A nanobody against a MarR family regulator

The target is a MarR family transcriptional regulator from Sphingobacteriaceae, possibly a single domain of it. The site is a patch of strands rich in aromatic side chains, bordered by loops and helices.

Target sequence: MALYRKECMPLGRNAIEVMLYAYGKPGITLSEVSRNLLHCNISQTKRTINTLVSKGVFWSFGYGKKGKPKRFYLSEEGNKHASVYLSFLNAE

Starting nanobody: QVQLQESGGGLVQSGGSLRLSCAASRNISDFLEMGWYRQAPGNQRELVASIYSDGDTDYVDSVKGRFTISRDIAENTVYLQMNSLNPEDTAVYYCKGFLDEGRVVYDYWGKGTQVTVSS

In silico complex, binder last:
Amino acid sequence: MALYRKECMPLGRNAIEVMLYAYGKPGITLSEVSRNLLHCNISQTKRTINTLVSKGVFWSFGYGKKGKPKRFYLSEEGNKHASVYLSFLNAE
Amino acid sequence: QVQLQESGGGLVQSGGSLRLSCAASRNISDFLEMGWYRQAPGNQRELVASIYSDGDTDYVDSVKGRFTISRDIAENTVYLQMNSLNPEDTAVYYCKGFLDEGRVVYDYWGKGTQVTVSS
């Protein structure tokens, strides 16, 4: 059971918003999400995205070789969850 | 519907060489990453080497300098050249690919090919 807090929180609500933000996009980065979606510091954004990776919603690619940031992509399972969630939200 | 098919495994003497091939049914340029994994009996499947869409490569320390991952985009094939083999390299070798469909990345495994290194 996810519990939501009023501030920028890593569990539940923020994870859903990041998952939906990624829907239909190529890979996303921590700084992109921190700046454009959650408006949280990078550490909080990292925790949210790492939860999504650990739950199998995202694949993470890149080791930072050649200075490139990691990119996070929806897995097949993550895409299914996002699409179901979006269709539920749009049913109103 | 993506198929990855390994070949090139077999029995080889210690110190010998083998070249594994992984043929894909899709353009390998569509994969963000392809790689080789191996699994010895009683052990977990472990990463051996990866090749990324930009051609960059990465290796586990135990094979650095002995194994080389490469690809031929025209033939839709990824290779693993294995030199200076020793019995600890004995395993089933699996090809894995992460296919980028633009919005979603899917993972696919091959069926594996046996490599046996005798002393």
């Amino acid at each position: 059971m996810a519990l939501y807090r009023k501030e920028c929180m890593p569990l539940g609500r923020n994870a859903i918003e990041v998952m939906l933000y990624a829907y239909g996009k190529p890979g996303i980065t921590l700084s992109e999400v921190s700046r454009n979606l959650l408006h949280c510091n990078i550490s909080q954004t990292k925790r949210t995205i790492n939860t999504l990776v650990s739950k199998g919603v995202f694949w993470s690619f890149g080791y930072g070789k050649k200075g490139k940031p990691k990119r996070f992509y929806l897995s097949e399972e993550g895409n299914k969850h996002a699409s179901v969630y979006l269709s539920f939200l749009n049913a109103e | 519907q993506v198929q990855l098919q390994e070949s090139g495994g077999g029995l080889v003497q210690s110190g010998g060489s083998l070249r594994l091939s992984c043929a894909a049914s899709r353009n390998i340029s569509d994969f963000l990453e392809m790689g080789w994994y191996r699994q010895a009996p009683g052990n977990q499947r472990e990463l051996v080497a990866s090749i990324y869409s930009d051609g960059d490569t990465d290796y586990v320390d135990s094979v650095k300098g002995r194994f080389t991952i490469s690809r031929d985009i025209a033939e839709n094939t990824v290779y693993l050249q294995m030199n200076s083999l020793n019995p600890e390299d004995t395993a089933v070798y699996y090809c894995k690919g992460f296919l980028d469909e633009g919005r979603v990345v899917y993972d696919y495994w091959g069926k594996g090919t046996q490599v046996t290194v005798s002393s």

Numbering runs sequentially along each chain, not by an antibody scheme. All structures and binding effects here are computed predictions, and none has been measured.

At the start, the binder's CDR1 and CDR3 cover target W59, F61 and Y73, and CDR2 reaches a target loop. Each round makes swaps in the binder and is compared with the parent sequence, the best design up to then.

Round 1. F98->Y, V104->Q and Y106->R, all in CDR3, send computed binding down. In the parent, F98 lies on target W59 and F61, V104 on target S75, E76 and N79, and Y106 on E76. The variant has no reliable pose, so nothing shows whether arginine could pair with that glutamate.

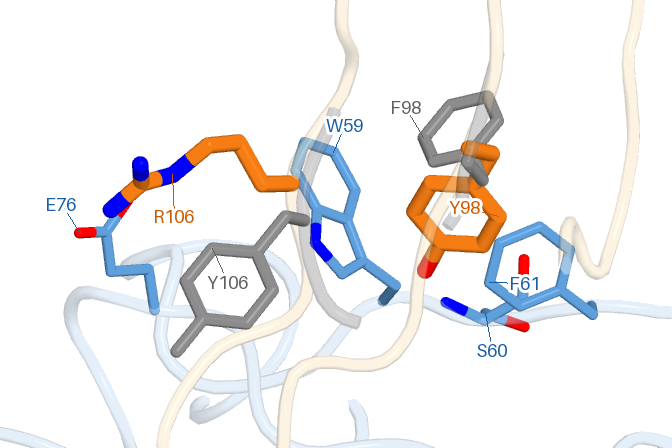
F98->Y and Y106->R on the parent's pose near target W59, F61 and E76, with old side chains gray, new ones orange and target residues blue. Each close-up shows one of several predicted models, with close polar atoms joined by dashes; the text counts only contacts that most of the models share.

Round 2. With E33->Q in CDR1 and Y52->N and D58->E in CDR2, computed binding goes up. Q33 still rests on target F61, and position 52 still grazes target Y63. Position 58 trades a salt bridge with target K65 for a hydrogen bond and packing with Y63. Glutamate's extra reach may help, though no swap is isolated. All three carry forward.

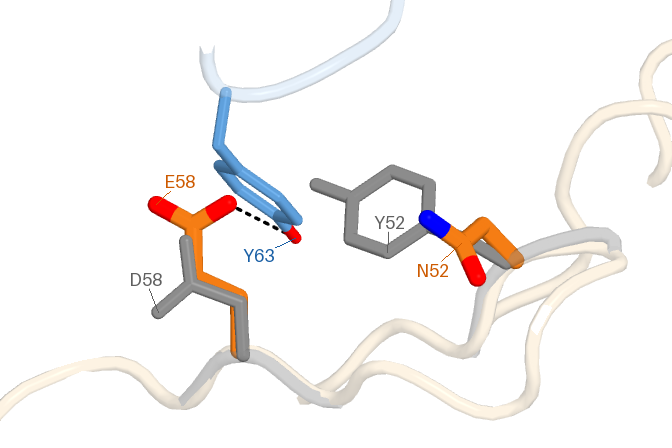
D58->E and Y52->N beside target Y63, with the old binder laid onto the new pose.

Round 3. D56->H and V104->L bring computed binding sharply down. Binder D56 only brushed target Y63, while V104 sat against target N79. The model cannot place the variant with confidence. Leucine may fit the helix less well than compact valine, but losing the CDR2 charge could also matter.

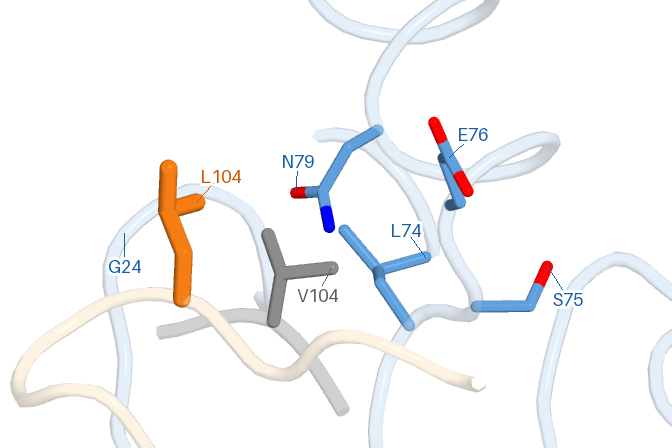
V104->L near target S75, E76 and N79.

Round 4. After N52->I and V105->L, computed binding goes far down. Binder N52 had little contact, but V105 is central: it nestles among target W59, F61 and Y73, and forms backbone hydrogen bonds with W59 and L74. No dependable pose remains, perhaps because leucine's shape disturbs that close fit.

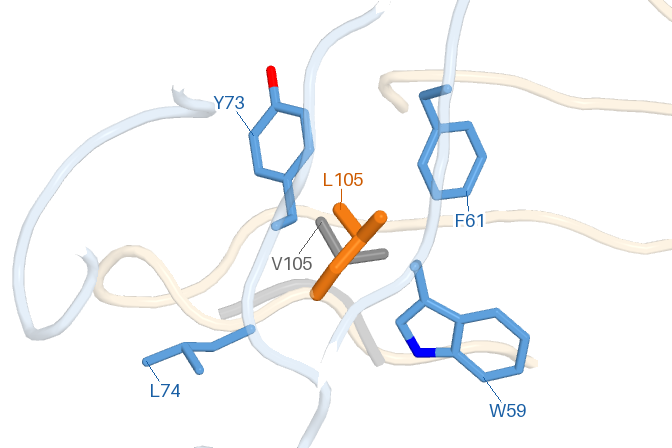
V105->L among target W59, F61, Y73 and L74.

Round 5. The swaps D56->L, R103->D and V104->D take computed binding steeply down. Binder R103 had hydrogen-bonded to the backbone of target G24, which aspartate cannot do as a donor. D104 would also put negative charge near target E76. Both are plausible costs, though the pose is too uncertain to check.

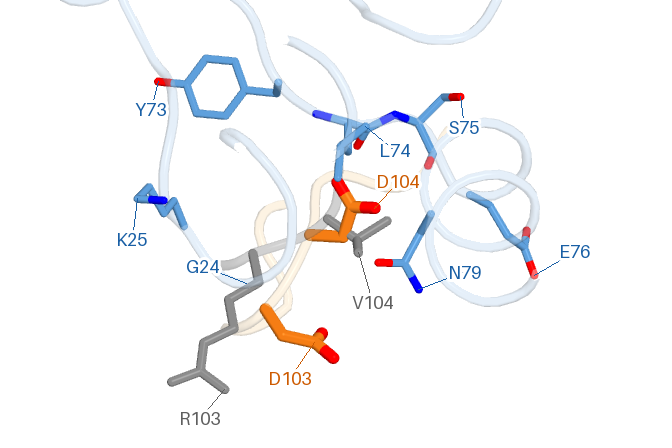
R103->D and V104->D on the parent's pose near target G24, E76 and N79.

Round 6. For N52->G with V105->I, computed binding goes down. Glycine loses the faint touch on target Y63. I105 keeps the three aromatic contacts and the backbone bond to target L74, but bonds to E76 in place of W59, while binder R103 picks up target K25. The extra methyl group may nudge CDR3 out of its preferred position.

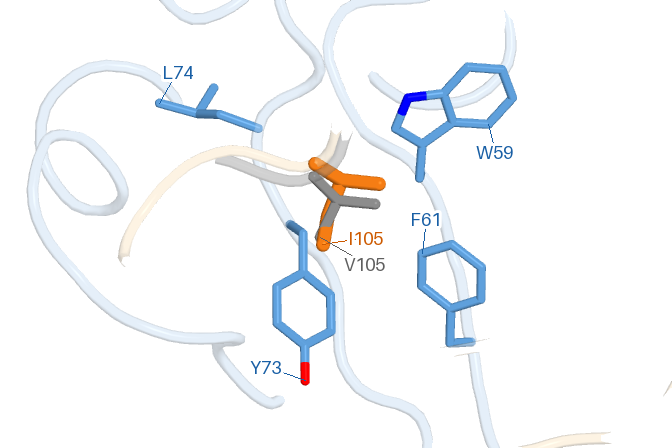
V105->I against target W59, F61, Y73 and L74.

Round 7. L32->Q, T57->G and Y106->E drive computed binding a long way down, leaving no trustworthy pose. Binder L32 had covered target F61 and Y73, a greasy surface less suited to glutamine. E106 would face the like charge of target E76. T57 had no steady contact, though glycine could loosen CDR2.

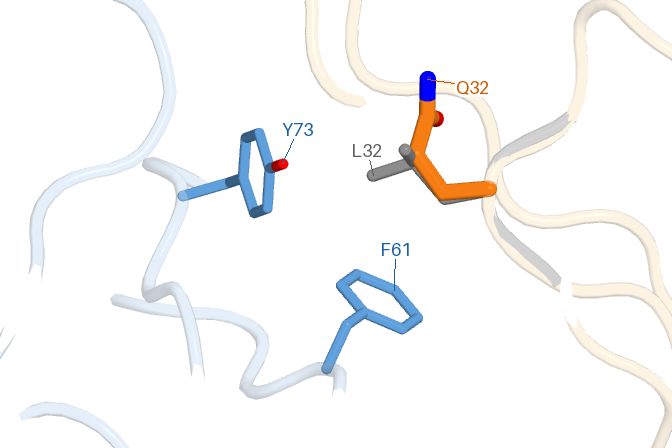
L32->Q on the parent's pose beside target F61 and Y73.

Round 8. Combining D100->N, V105->I and Y106->L, computed binding goes down heavily. Binder D100 had only skimmed target Y73, and Y106 leaned on target E76. The pose is now uncertain. Since I105 kept a pose in round 6, its partners probably contribute, perhaps through the loss of tyrosine's broad ring.

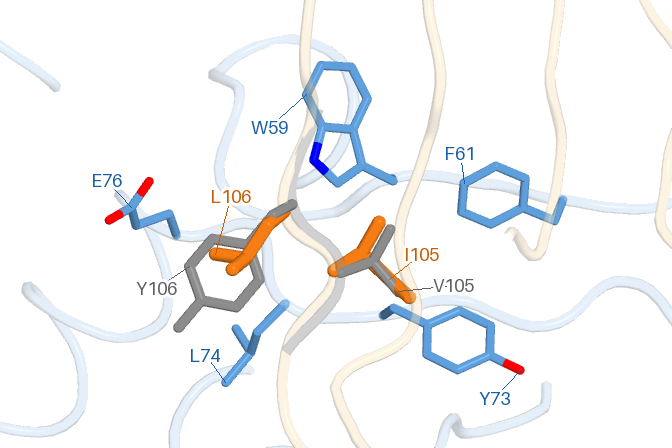
V105->I and Y106->L near target W59, F61, Y73 and E76.

Round 9. F98->L and V105->F push computed binding far down. Both binder positions had pressed on target W59 and F61, and the variant finds no settled placement. Moving the ring from 98 to 105 keeps the pair hydrophobic, so shape probably matters as well as greasiness.

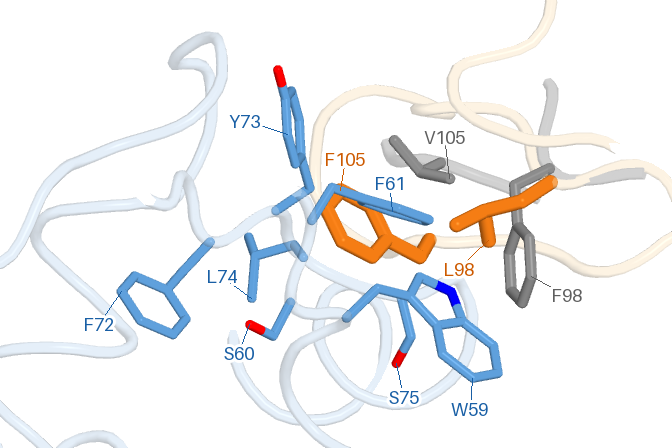
F98->L and V105->F on the parent's pose near target W59, F61 and Y73.

Round 10. With L32->Y and R103->I, computed binding goes sharply down. Y32 keeps target F61 and Y73 and adds a hydrogen bond to Y73. I103 touches target G24 and K25 but cannot make arginine's hydrogen bond to the G24 backbone. The pose shifts, suggesting that the new bond comes with a poorer overall fit.

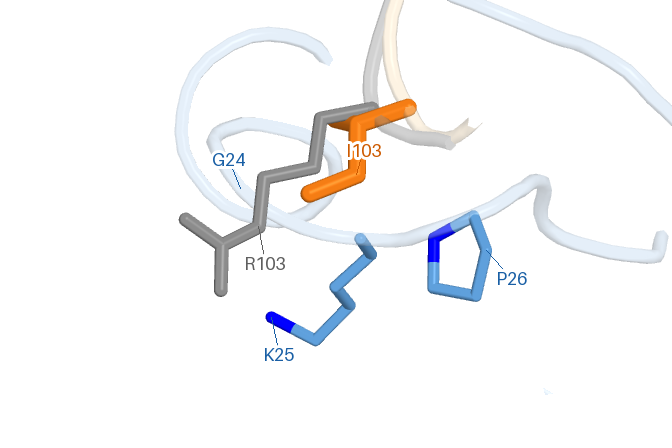
R103->I beside target G24, K25 and P26.

Round 11. Under D56->Y and F98->L, computed binding goes steeply down and the pose becomes unreliable. Binder D56 was marginal on target Y63, whereas F98 lay against target W59 and F61. Leucine at 98 has now accompanied two large drops, hinting that these rings prefer an aromatic partner.

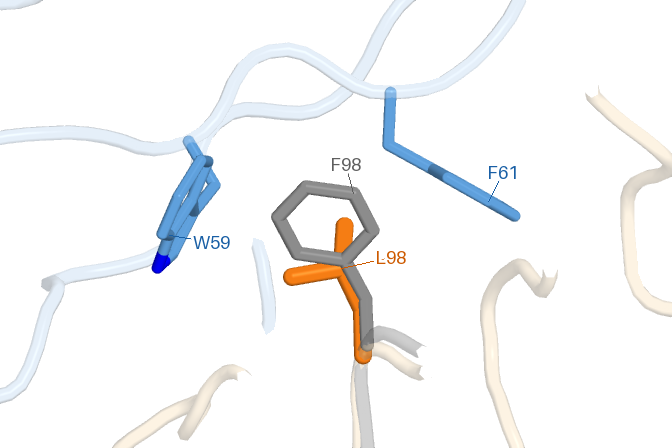
F98->L near target W59 and F61.

Round 12. R103->L and V105->A leave computed binding far down. Leucine cannot donate arginine's hydrogen bond to target G24, and alanine would fill less of the space among target W59, F61 and Y73. Without a credible pose, these costs cannot be separated.

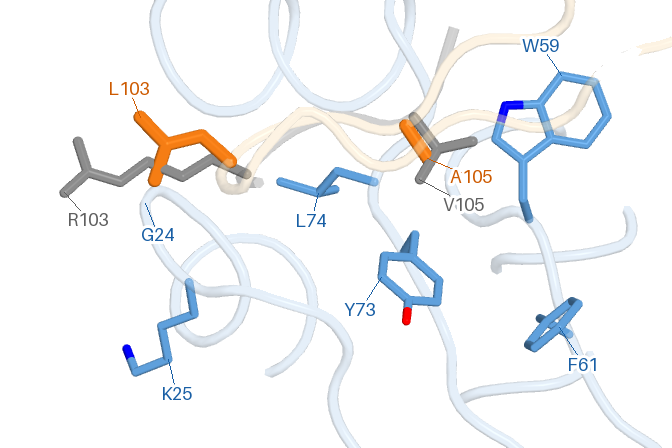
R103->L and V105->A near target G24, W59, F61 and Y73.

Round 13. On T57->I with V105->D, computed binding goes down by a wide margin, and no firm pose emerges. Binder T57 had no lasting contact, so the likelier cause is aspartate, whose charge would be costly to bury where valine met the target's three rings.

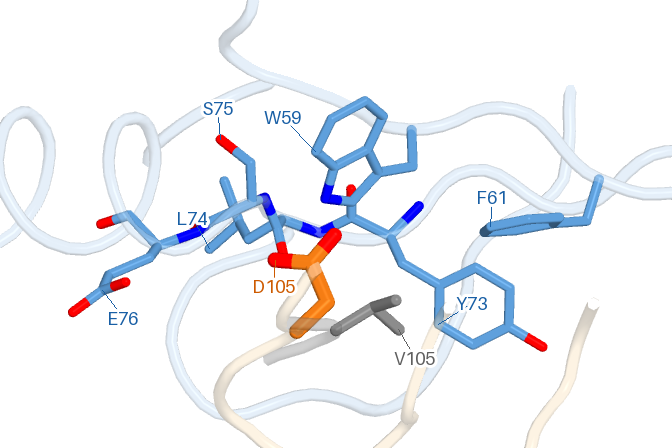
V105->D on the parent's pose among target W59, F61 and Y73.

Round 14. F98->M, D100->M and D107->F pull computed binding a long way down. Methionine removes the ring facing target W59 and F61, while phenylalanine adds bulk where D107 touched W59. Position 100 had scarcely reached target Y73. The variant's placement is unresolved, so no single swap can be blamed.

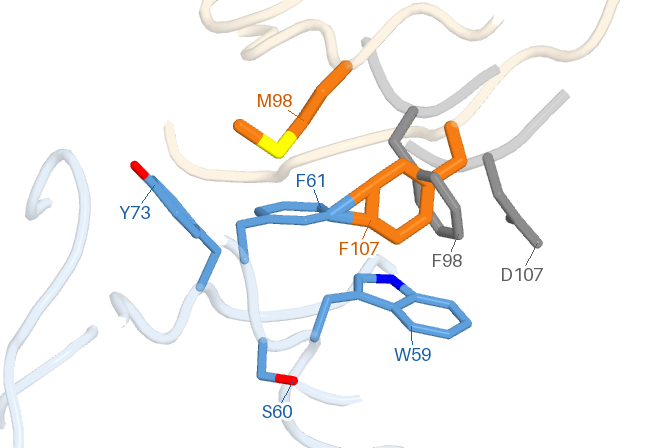
F98->M and D107->F near target W59, F61 and Y73.

Round 15. F31->Y in CDR1 and D107->P in CDR3 move computed binding up. Position 31 has no steady contact before or after. P107 stays on target W59, where its uncharged ring may suit the indole and stiffen the loop. Binder R103 loses its hydrogen bond to target G24 and gains contact with K25 and P26. Both swaps join the parent sequence.

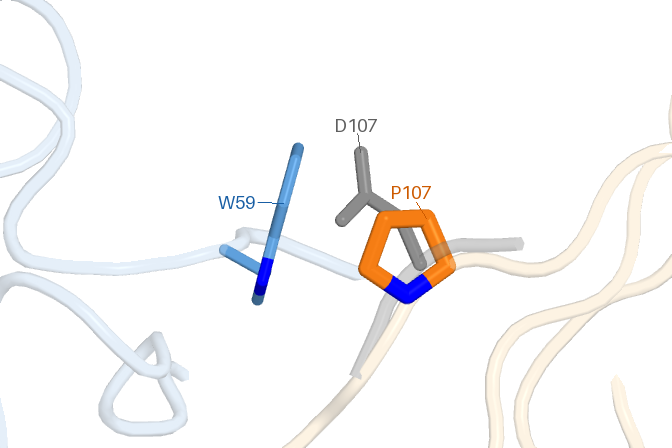
D107->P against target W59.

Round 16. With F98->Y and D100->L, computed binding goes up. Y98 keeps a ring on target W59 and F61, so this swap, also present in round 1, is tolerable here. L100 settles against target P26 and Y73, which aspartate hardly reached, and this nonpolar contact may explain the gain. Binder R103 leaves target G24, K25 and P26 to lie on Y23 and hydrogen-bond to its backbone, while V104 regains target S75. Both swaps are kept.

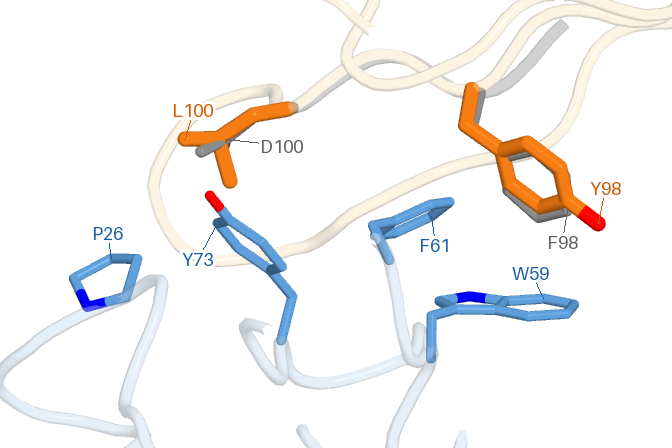
F98->Y and D100->L with target P26, W59, F61 and Y73.

Round 17. G102->A and V104->I turn computed binding down. Position 102 still just grazes target P26. I104 keeps target E76 and N79 but loses S75, and binder R103 replaces L100 on P26. The added methyl groups may displace the tip of CDR3.

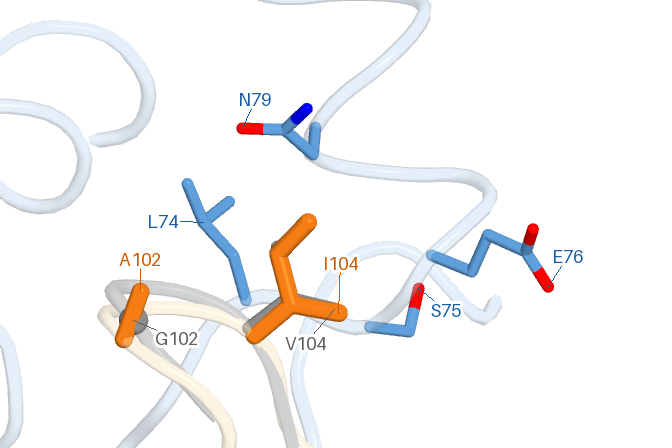
G102->A and V104->I near target S75, E76 and N79.

Round 18. After L32->F and D54->Q, computed binding goes far down. F32 retains target F61 and Y73, but binder L100 loses target P26, possibly crowded by the larger ring. Neutral Q54 hardly reaches target K68, which D54 had contacted, so lost charge attraction may contribute.

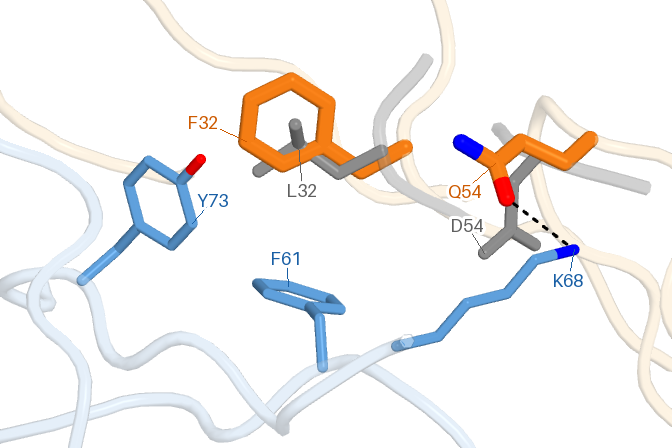
L32->F and D54->Q with target F61, K68 and Y73.

The best design comes from round 16 and carries F31->Y, E33->Q, Y52->N, D58->E, F98->Y, D100->L and D107->P. Its computed binding is far above the start's, with a confidently predicted interface.

Final nanobody: QVQLQESGGGLVQSGGSLRLSCAASRNISDYLQMGWYRQAPGNQRELVASINSDGDTEYVDSVKGRFTISRDIAENTVYLQMNSLNPEDTAVYYCKGYLLEGRVVYPYWGKGTQVTVSS

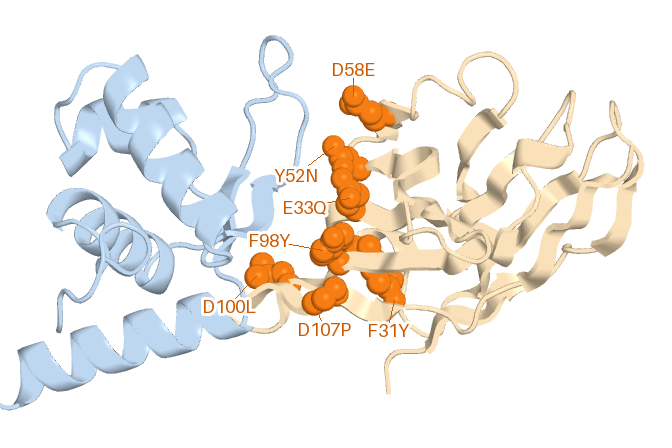
The final complex, with the target pale blue, the binder pale orange and side chains changed from the start as orange spheres.

The predictions favor close-fitting cover for target W59, F61 and Y73: valine at binder 105, with backbone bonds to W59 and L74, an aromatic ring at 98, leucine at 32 and 100, and proline at 107. At the edge, they favor R103 bonding to the target backbone, compact V104 against the helix, and Y106 on target E76. In CDR2 they favor polar and acidic residues: S50, N52 and E58 meet target Y63, D54 touches K68, and D56 forms a salt bridge with K68.

They disfavor resizing or charging the valines at 104 and 105, enlarging 32, removing the ring at 98, and placing acids near target E76. Because swaps always came in groups, these are patterns across designs rather than isolated effects.